User: The target is a bacterial asymmetrical bis(5'-nucleosyl)-tetraphosphatase. The site sets greasy side chains among loops rich in acids and histidines, so a binder has to bury the former without stranding the latter. How does a 74-residue minibinder handle that?

Target: MVAGGATSEDCVFCRIVRGEFETAFVAESDLAVAFRDLHPQAPTHVLVVPRVHVVALRDLDDDALAAGLLRLATEVARCEGLTEGGGFRVLTNDGPDAGQTVDHLHLHVLGGRPLPAPLA

Starting binder: SNAEMARKVQRRFLRAVDAVRKDLKAKELLEDFIEMMEEYLEKHGDEKTEMVSFFFLLKYMAKKLLAKVEKALQ

Here is the predicted structure of the unmutated complex.
Amino acid sequence: MVAGGATSEDCVFCRIVRGEFETAFVAESDLAVAFRDLHPQAPTHVLVVPRVHVVALRDLDDDALAAGLLRLATEVARCEGLTEGGGFRVLTNDGPDAGQTVDHLHLHVLGGRPLPAPLA
Amino acid sequence: SNAEMARKVQRRFLRAVDAVRKDLKAKELLEDFIEMMEEYLEKHGDEKTEMVSFFFLLKYMAKKLLAKVEKALQ
């Protein structure tokens, strides 16, 4: 979220965070929530999302939030059994070349099977 | 672009959601939105893009909201 803003009425992820859709959160903290991707690309596919509206990684300028997002992503991986097994991938897409289509920062936590080795 | 399409689809979804809050023709708006998503995802649902994942999420939430609206009309 840029300075001075909290959430946006024009953003579905903001409205999810506010509880408007009764989304089941697999984990949450004061700064972020985590919920399942409903079109998963791995046995574990969870989105970790700041509660405040931050558009993309380039707009993340709050150190506590940056750390909080990564810590919640790791907690998701732990709860999903990935830290005691085959591991997990965390990624975020910034901008159209990376394939970002939702204008609310989200980290993908992927795991539960071998993931493709090429990063691109 | 996928981002432009996603913004348009998101706005249409939120218009339907807001119609529920304002006691407007929410059932019709939700039904139309769901049909649009079903047609799109039938053709494109195997694509591994953020947009397709987002559209699955929107369709799911629209269906849940429609079920609540239909139950309230009984």
């Amino acid at each position: 979220m840029v300075a001075g803003g909290a959430t946006s009425e024009d953003c579905v992820f903001c409205r999810i965070v506010r509880g408007e859709f009764e989304t089941a959160f697999v984990a949450e903290s004061d700064l972020a929530v985590a919920f399942r991707d409903l079109h998963p690309q791995a046995p574990t596919h969870v989105l970790v999302v700041p509660r405040v509206h931050v558009v993309a990684l380039r707009d993340l300028d709050d150190d506590a939030l940056a750390a909080g997002l990564l810590r919640l992503a790791t907690e998701v991986a732990r709860c999903e059994g990935l830290t005691e097994g085959g591991g997990f991938r965390v990624l975020t897409n910034d901008g159209p070349d990376a394939g970002q289509t939702v204008d609310h920062l989200h980290l993908h936590v992927l795991g539960g099977r071998p993931l493709p080795a090429p990063l691109a | 672009s996928n981002a432009e399409m996603a913004r348009k689809v998101q706005r249409r979804f939120l218009r339907a959601v807001d119609a529920v809050r304002k006691d407007l023709k929410a059932k019709e708006l939700l039904e139309d939105f769901i049909e649009m998503m079903e047609e799109y995802l039938e053709k494109h649902g195997d694509e591994k893009t953020e947009m397709v994942s987002f559209f699955f999420l929107l369709k799911y939430m629209a269906k849940k909201l429609l079920a609540k609206v239909e139950k309230a009309l009984q």

Reply: Its first and third helices cover the target's nonpolar V12, F13, I16 and F21. Binder E50 hydrogen-bonds into a polar pocket, while binder R7, D18 and K68 form salt bridges with target D103, R15 and E22, respectively. Every structure here, and every gain, loss or tie, is computed rather than measured. Each design is compared with the baseline, the best one so far. Mutations are always in the binder, and I label target residues as such.

User: What happens with L14→F and K48→E?

Reply: L14, in the first helix, lies against target D10, V12 and R15, and the loop residue K48 touches target Q41. The design scores far below the baseline, and no reliable bound arrangement emerges. The ring may be too bulky, or the new acid may suit this acidic surface poorly, but the two effects cannot be separated.

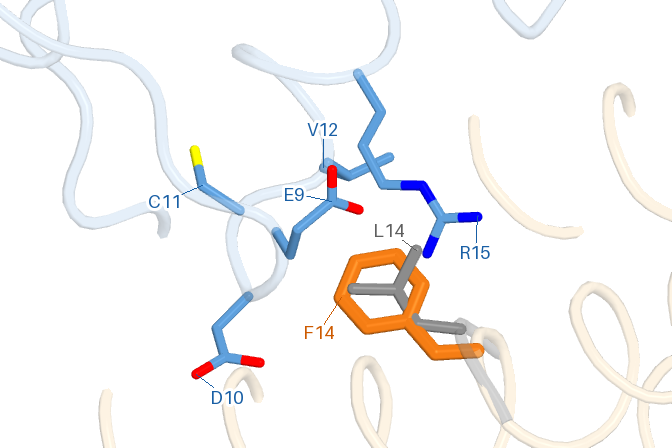
L14→F beside target E9, D10, V12 and R15, with the old side chain gray, the new one orange and target residues blue. Each close-up shows one of several predicted models, with close polar atoms joined by dashes; the text follows the consensus of the predictions, so the two can differ.

User: And F54→M alone?

Reply: F54, in the third helix, nestles against target V12, F13 and V102. The calculation strongly disfavors the change. Methionine keeps only target V102, and Q10 loses its hydrogen bonds to the backbone of target D10 and V12. The broad ring probably fills this space in a way a flexible chain cannot.

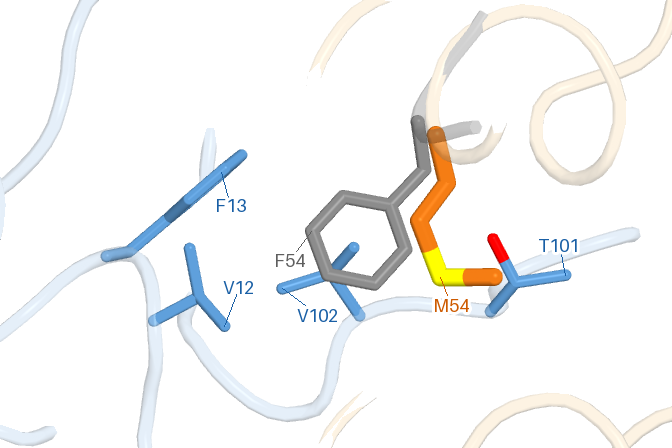
F54→M with target V12, F13, T101 and V102.

User: What about Q10→R with L14→W?

Reply: Q10 makes those backbone bonds and touches target V12, with L14 one helical turn along. This pair lands far below the baseline, without a dependable placement on the target. Two larger side chains may overcrowd a close-fitting stretch, though either could be responsible.

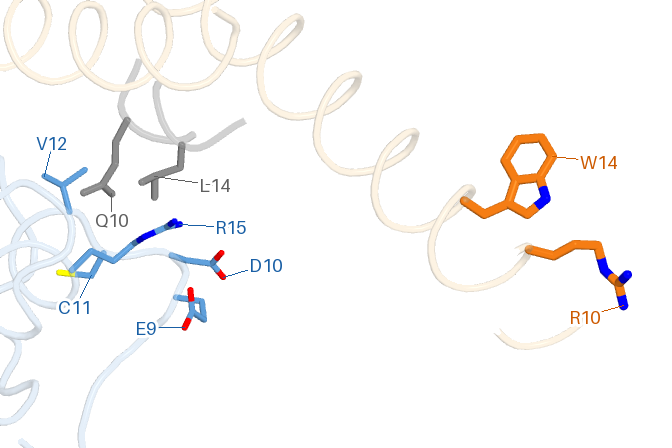
Q10→R and L14→W laid onto the earlier design's pose, near target D10, C11, V12 and R15.

User: How does R21→L fare?

Reply: R21, in the first helix, has no persistent target contact in the starting design. Even so, leucine is heavily disfavored, and the modelled complex becomes uncertain. The starting contacts do not explain this.

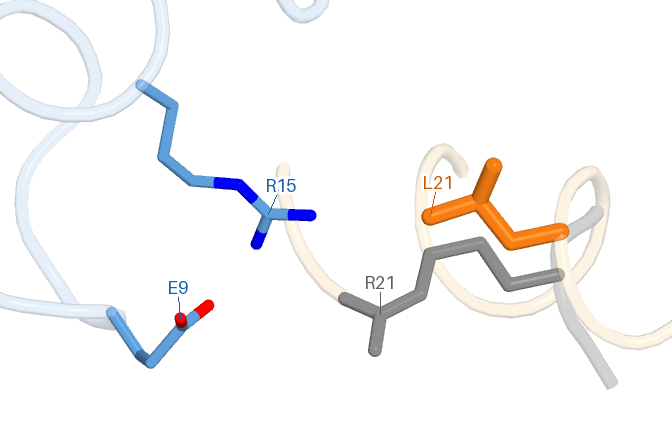
R21→L with target E9 and R15.

User: What do E35→R and K59→R do together?

Reply: Neither E35, in the second helix, nor K59, in the third, steadily touches the target. The design scores above the baseline, so both mutations are carried forward. The arginines make no lasting contact either. A more positive binder might complement the acidic target, but that is an inference, and neither mutation can take the credit alone.

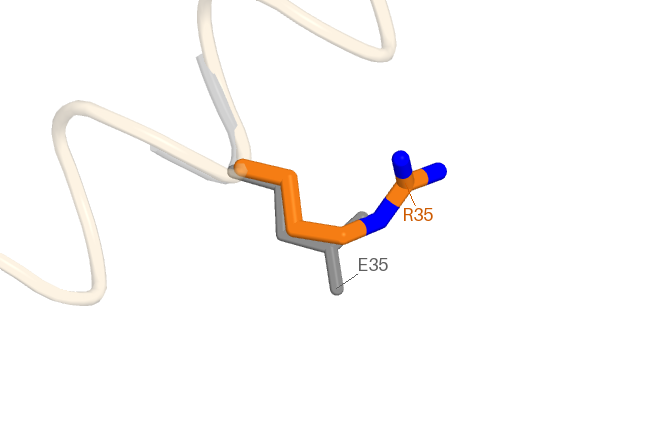
E35→R, with no target residue close enough to be drawn.

User: How about Y60→H and M61→R?

Reply: Both sit in the third helix, Y60 against target L38 and M61 against target I16 and F21. The pair is disfavored by a wide margin, and the binder has no trustworthy docked position. Burying a charge among greasy residues is a plausible cost, although the smaller, more polar ring at 60 may contribute.

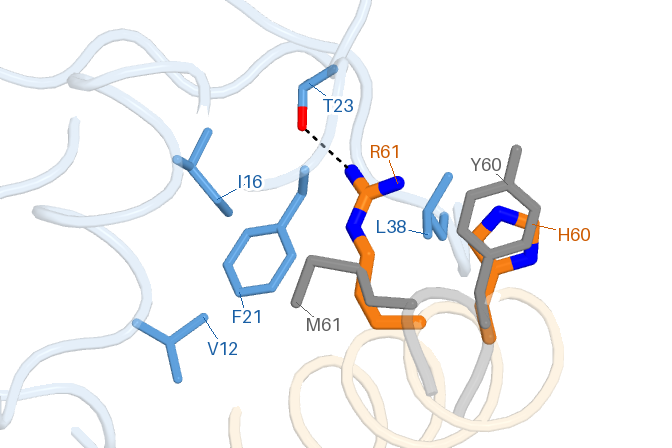
Y60→H and M61→R near target I16, F21 and L38.

User: And V17→I with L57→A?

Reply: V17 touches target F21 from the first helix, and L57 touches target L38 from the third. The result falls far below the baseline. Both new residues keep those partners, but F54 loses target F13, and the loop residues G45 and K48 let go of target H39 and Q41. Alanine may leave a gap, or isoleucine may nudge the helices out of position.

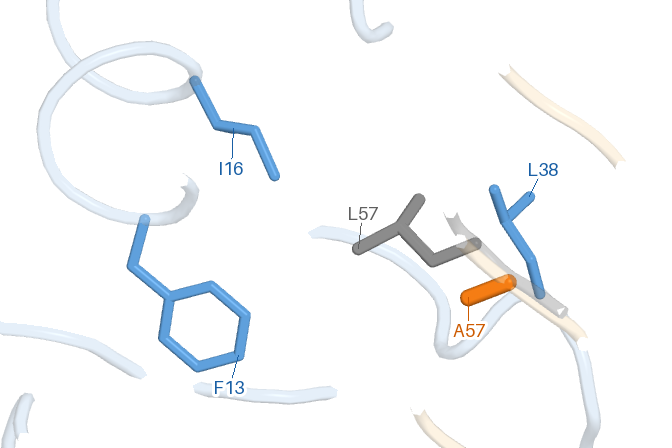
L57→A with target F13, I16 and L38.

User: What comes of M51→L and M61→L?

Reply: M51, early in the third helix, rests on target T101 and bonds to it through its own backbone, while M61 covers target I16 and F21. The calculation favors this design, and both leucines join the baseline. They keep the same packing partners, though the backbone bond at 51 goes. L57 shifts from target L38 to target F13 and I16, and K64 gains a hydrogen bond to the backbone of target F21. Less flexible than methionine, leucine at either position may seat the helix better.

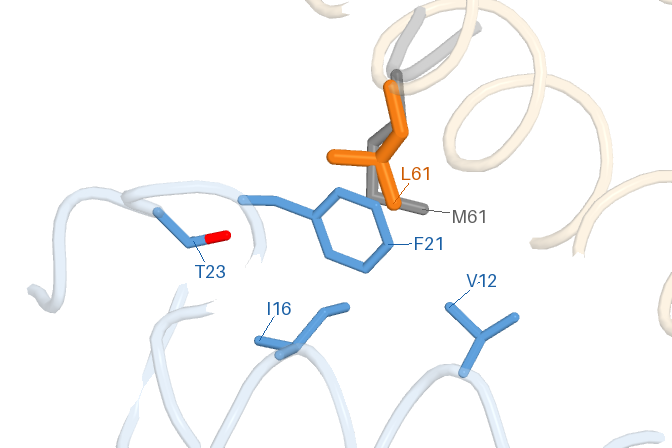
M61→L among target V12, I16, F21 and T23.

User: What does V17→Q do?

Reply: V17 offers a small nonpolar surface to target F21. Glutamine scores below the baseline. It still touches that ring and adds hydrogen bonds to target R15 and E20, while K64 loses its bond to the backbone of target E22. The added bonds probably do not repay the cost of stripping water from an amide.

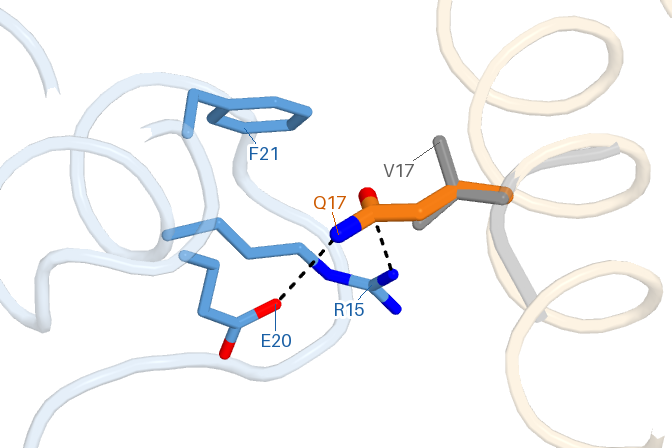
V17→Q with target R15, E20 and F21.

User: What about E50→T and S53→N?

Reply: E50, in the third helix, hydrogen-bonds to target N93, H106 and H108 and the backbone of target T101. S53 only grazes target D37 and H39. The design is strongly disfavored. Threonine bonds to target G99 and T101, and asparagine to target D37, but the links to target N93 and both pocket histidines vanish. Threonine's short reach is a likely cause, though it is not tested alone.

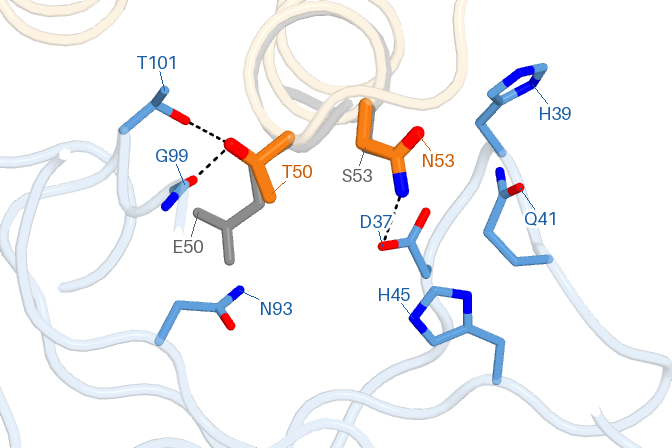
E50→T and S53→N near target D37, H39, N93, G99 and T101.

User: And V17→E with L51→I?

Reply: V17 meets target F21, and L51 meets target T101. Together the mutations score far below the baseline, leaving the binding geometry unresolved. An acid beside target F21 and E20 may be unwelcome, and isoleucine's branching near the backbone may also suit the helix less well.

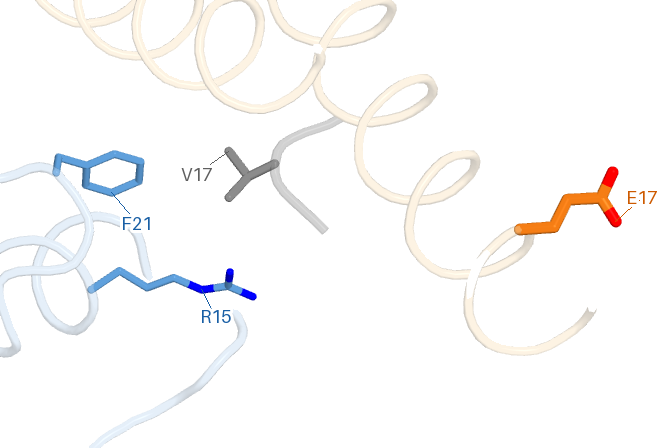
V17→E laid onto the earlier design's pose, beside target R15 and F21.

User: How do R7→N and Q10→V compare?

Reply: In the first helix, R7 pairs with target D103, and Q10 bonds to the backbone of target D10 and V12. The design scores about level with the baseline, which stays unchanged. Asparagine makes no regular contact, and valine only leans on target V12. Those polar links appear dispensable, unless valine's packing offsets their loss.

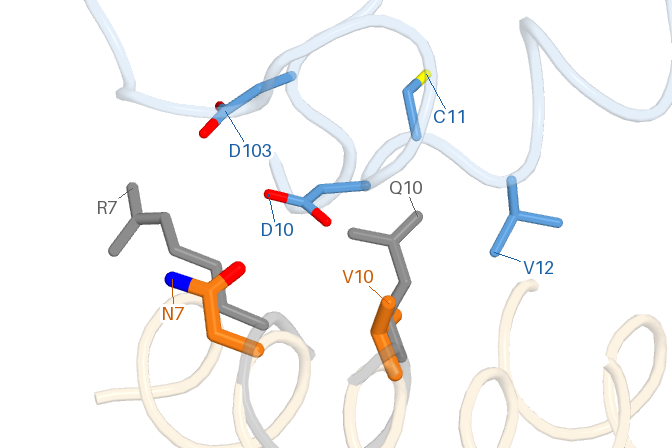
R7→N and Q10→V with target D10, C11, V12 and D103.

User: What happens with V52→T and L61→Q?

Reply: V52 just brushes target H39, whereas L61 covers target I16 and F21. The calculation disfavors the pair. Threonine remains peripheral, and glutamine keeps target F21 but loses target I16. This fits a preference for nonpolar residues at 61, although both polar replacements there come with a second mutation.

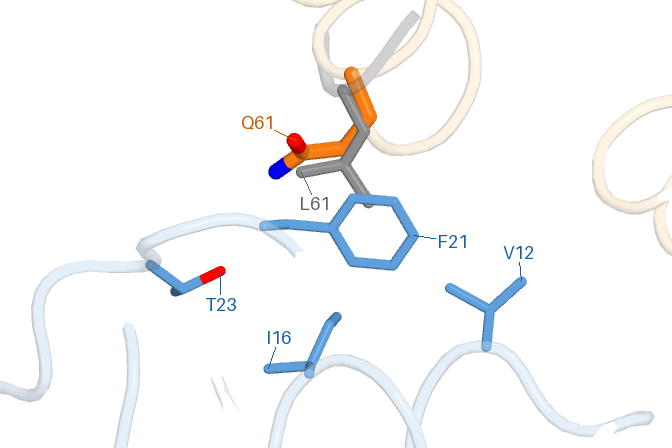
L61→Q beside target V12, I16, F21 and T23.

User: And L57→W?

Reply: In this baseline, L57 sits against target F13 and I16. Tryptophan scores below it. The ring spreads over target I16, T23, F35 and L38 and bonds to the backbone of target R36, but gives up target F13. Leucine's fit may matter more than the extra surface covered.

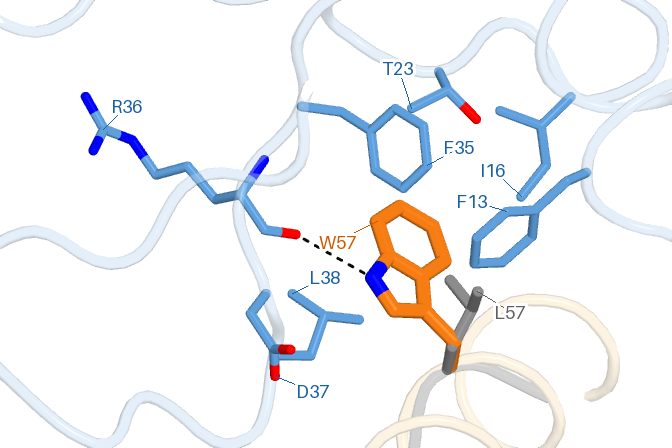
L57→W among target F13, I16, T23, F35, R36 and L38.

User: What about A3→D with K64→R?

Reply: A3, in the first helix, skims target Q100 and T101, and K64, in the third, bonds to the backbone of target F21 and E22. This design is disfavored. Aspartate stays at the fringe, and arginine retains only the bond to target F21. Lysine's compact tip may fit that backbone better, or the added negative charge may be the cost.

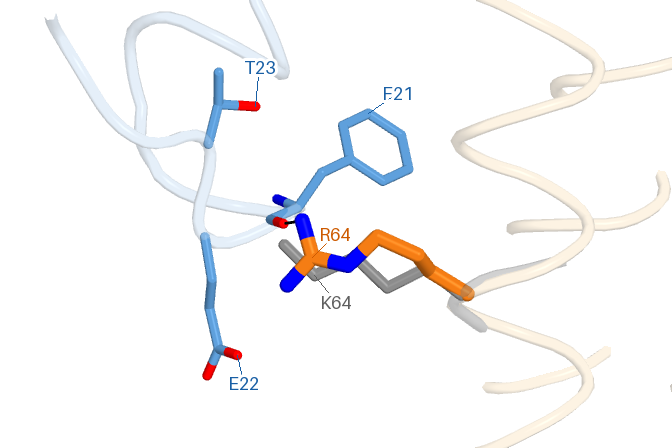
K64→R with target F21, E22 and T23.

User: What does V69→A do?

Reply: V69, late in the third helix, has no sustained contact with the target. Alanine is favored by the calculation and enters the baseline. It has no such contact either, but R21 now hydrogen-bonds to the backbone of target E20. Alanine suits helices better than valine, so the benefit may come indirectly through the binder's fold.

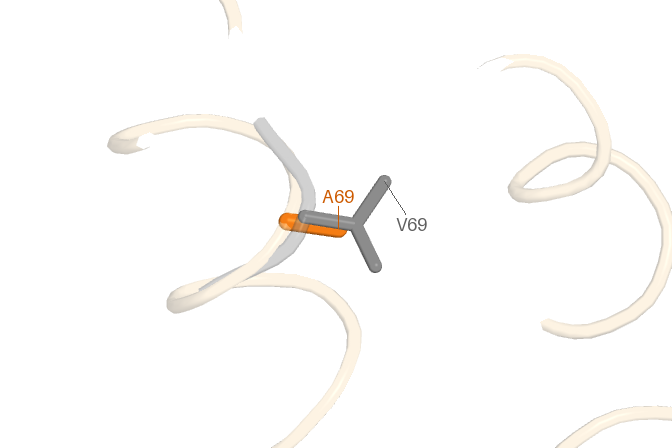
V69→A, with no target residue near enough to be shown.

User: And D18→N?

Reply: D18, in the first helix, forms a salt bridge with target R15. Asparagine scores far below the baseline. It still hydrogen-bonds to that arginine, but the charge pairing is gone, as is R21's bond to the backbone of target E20. Since the two side chains are nearly the same size, the charge is probably what matters.

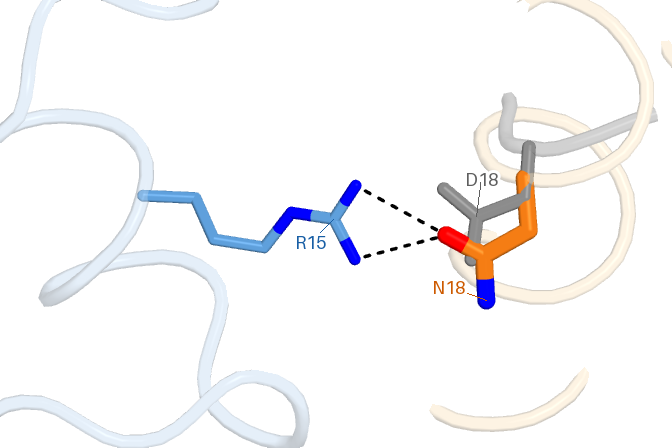
D18→N beside target R15.

User: Which design comes out best, and what does this target want?

Reply: The best carries E35→R, M51→L, K59→R, M61→L and V69→A. It scores far above the start, with a confidently predicted interface.

Its sequence: SNAEMARKVQRRFLRAVDAVRKDLKAKELLEDFIRMMEEYLEKHGDEKTELVSFFFLLRYLAKKLLAKAEKALQ

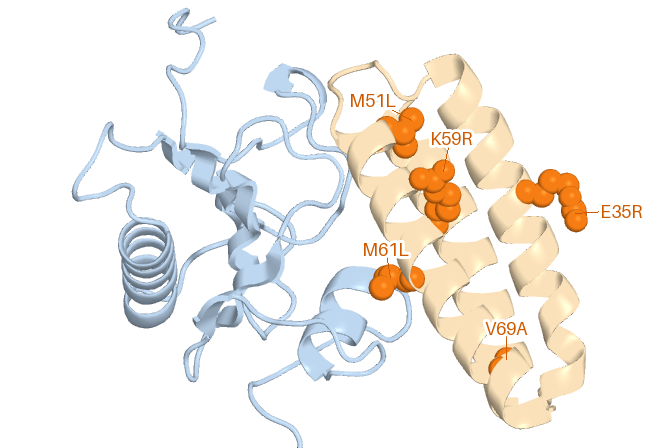
The whole final complex, with the target pale blue, the binder pale orange and side chains that differ from the start as orange spheres.

The predictions favor a closely fitted nonpolar face over target V12, F13, I16 and F21: phenylalanine at 54, valine at 17 and leucines at 14, 57 and 61, with another leucine at 51 on target T101. Single mutations support the choices at 17, 54 and 57, while the others rest on paired changes.

Around that face, they favor an acid at 18 for target R15 and arginine at 21, which in the final model forms a salt bridge with target E20. With less certainty, they favor glutamate at 50, long enough to reach target N93, H106 and H108, and lysine at 64 for the target backbone. Positions 7 and 10 tolerate the smaller residues tried. Away from the interface, alanine at 69 and the arginine pair at 35 and 59 are preferred.

The predictions argue against neutralizing D18, removing the ring at 54, putting polar groups at 17 or 61, and placing bulky aromatics at 14 or 57. Extra contacts alone do not make a design score higher here; the size and polarity of each side chain appear to count for more.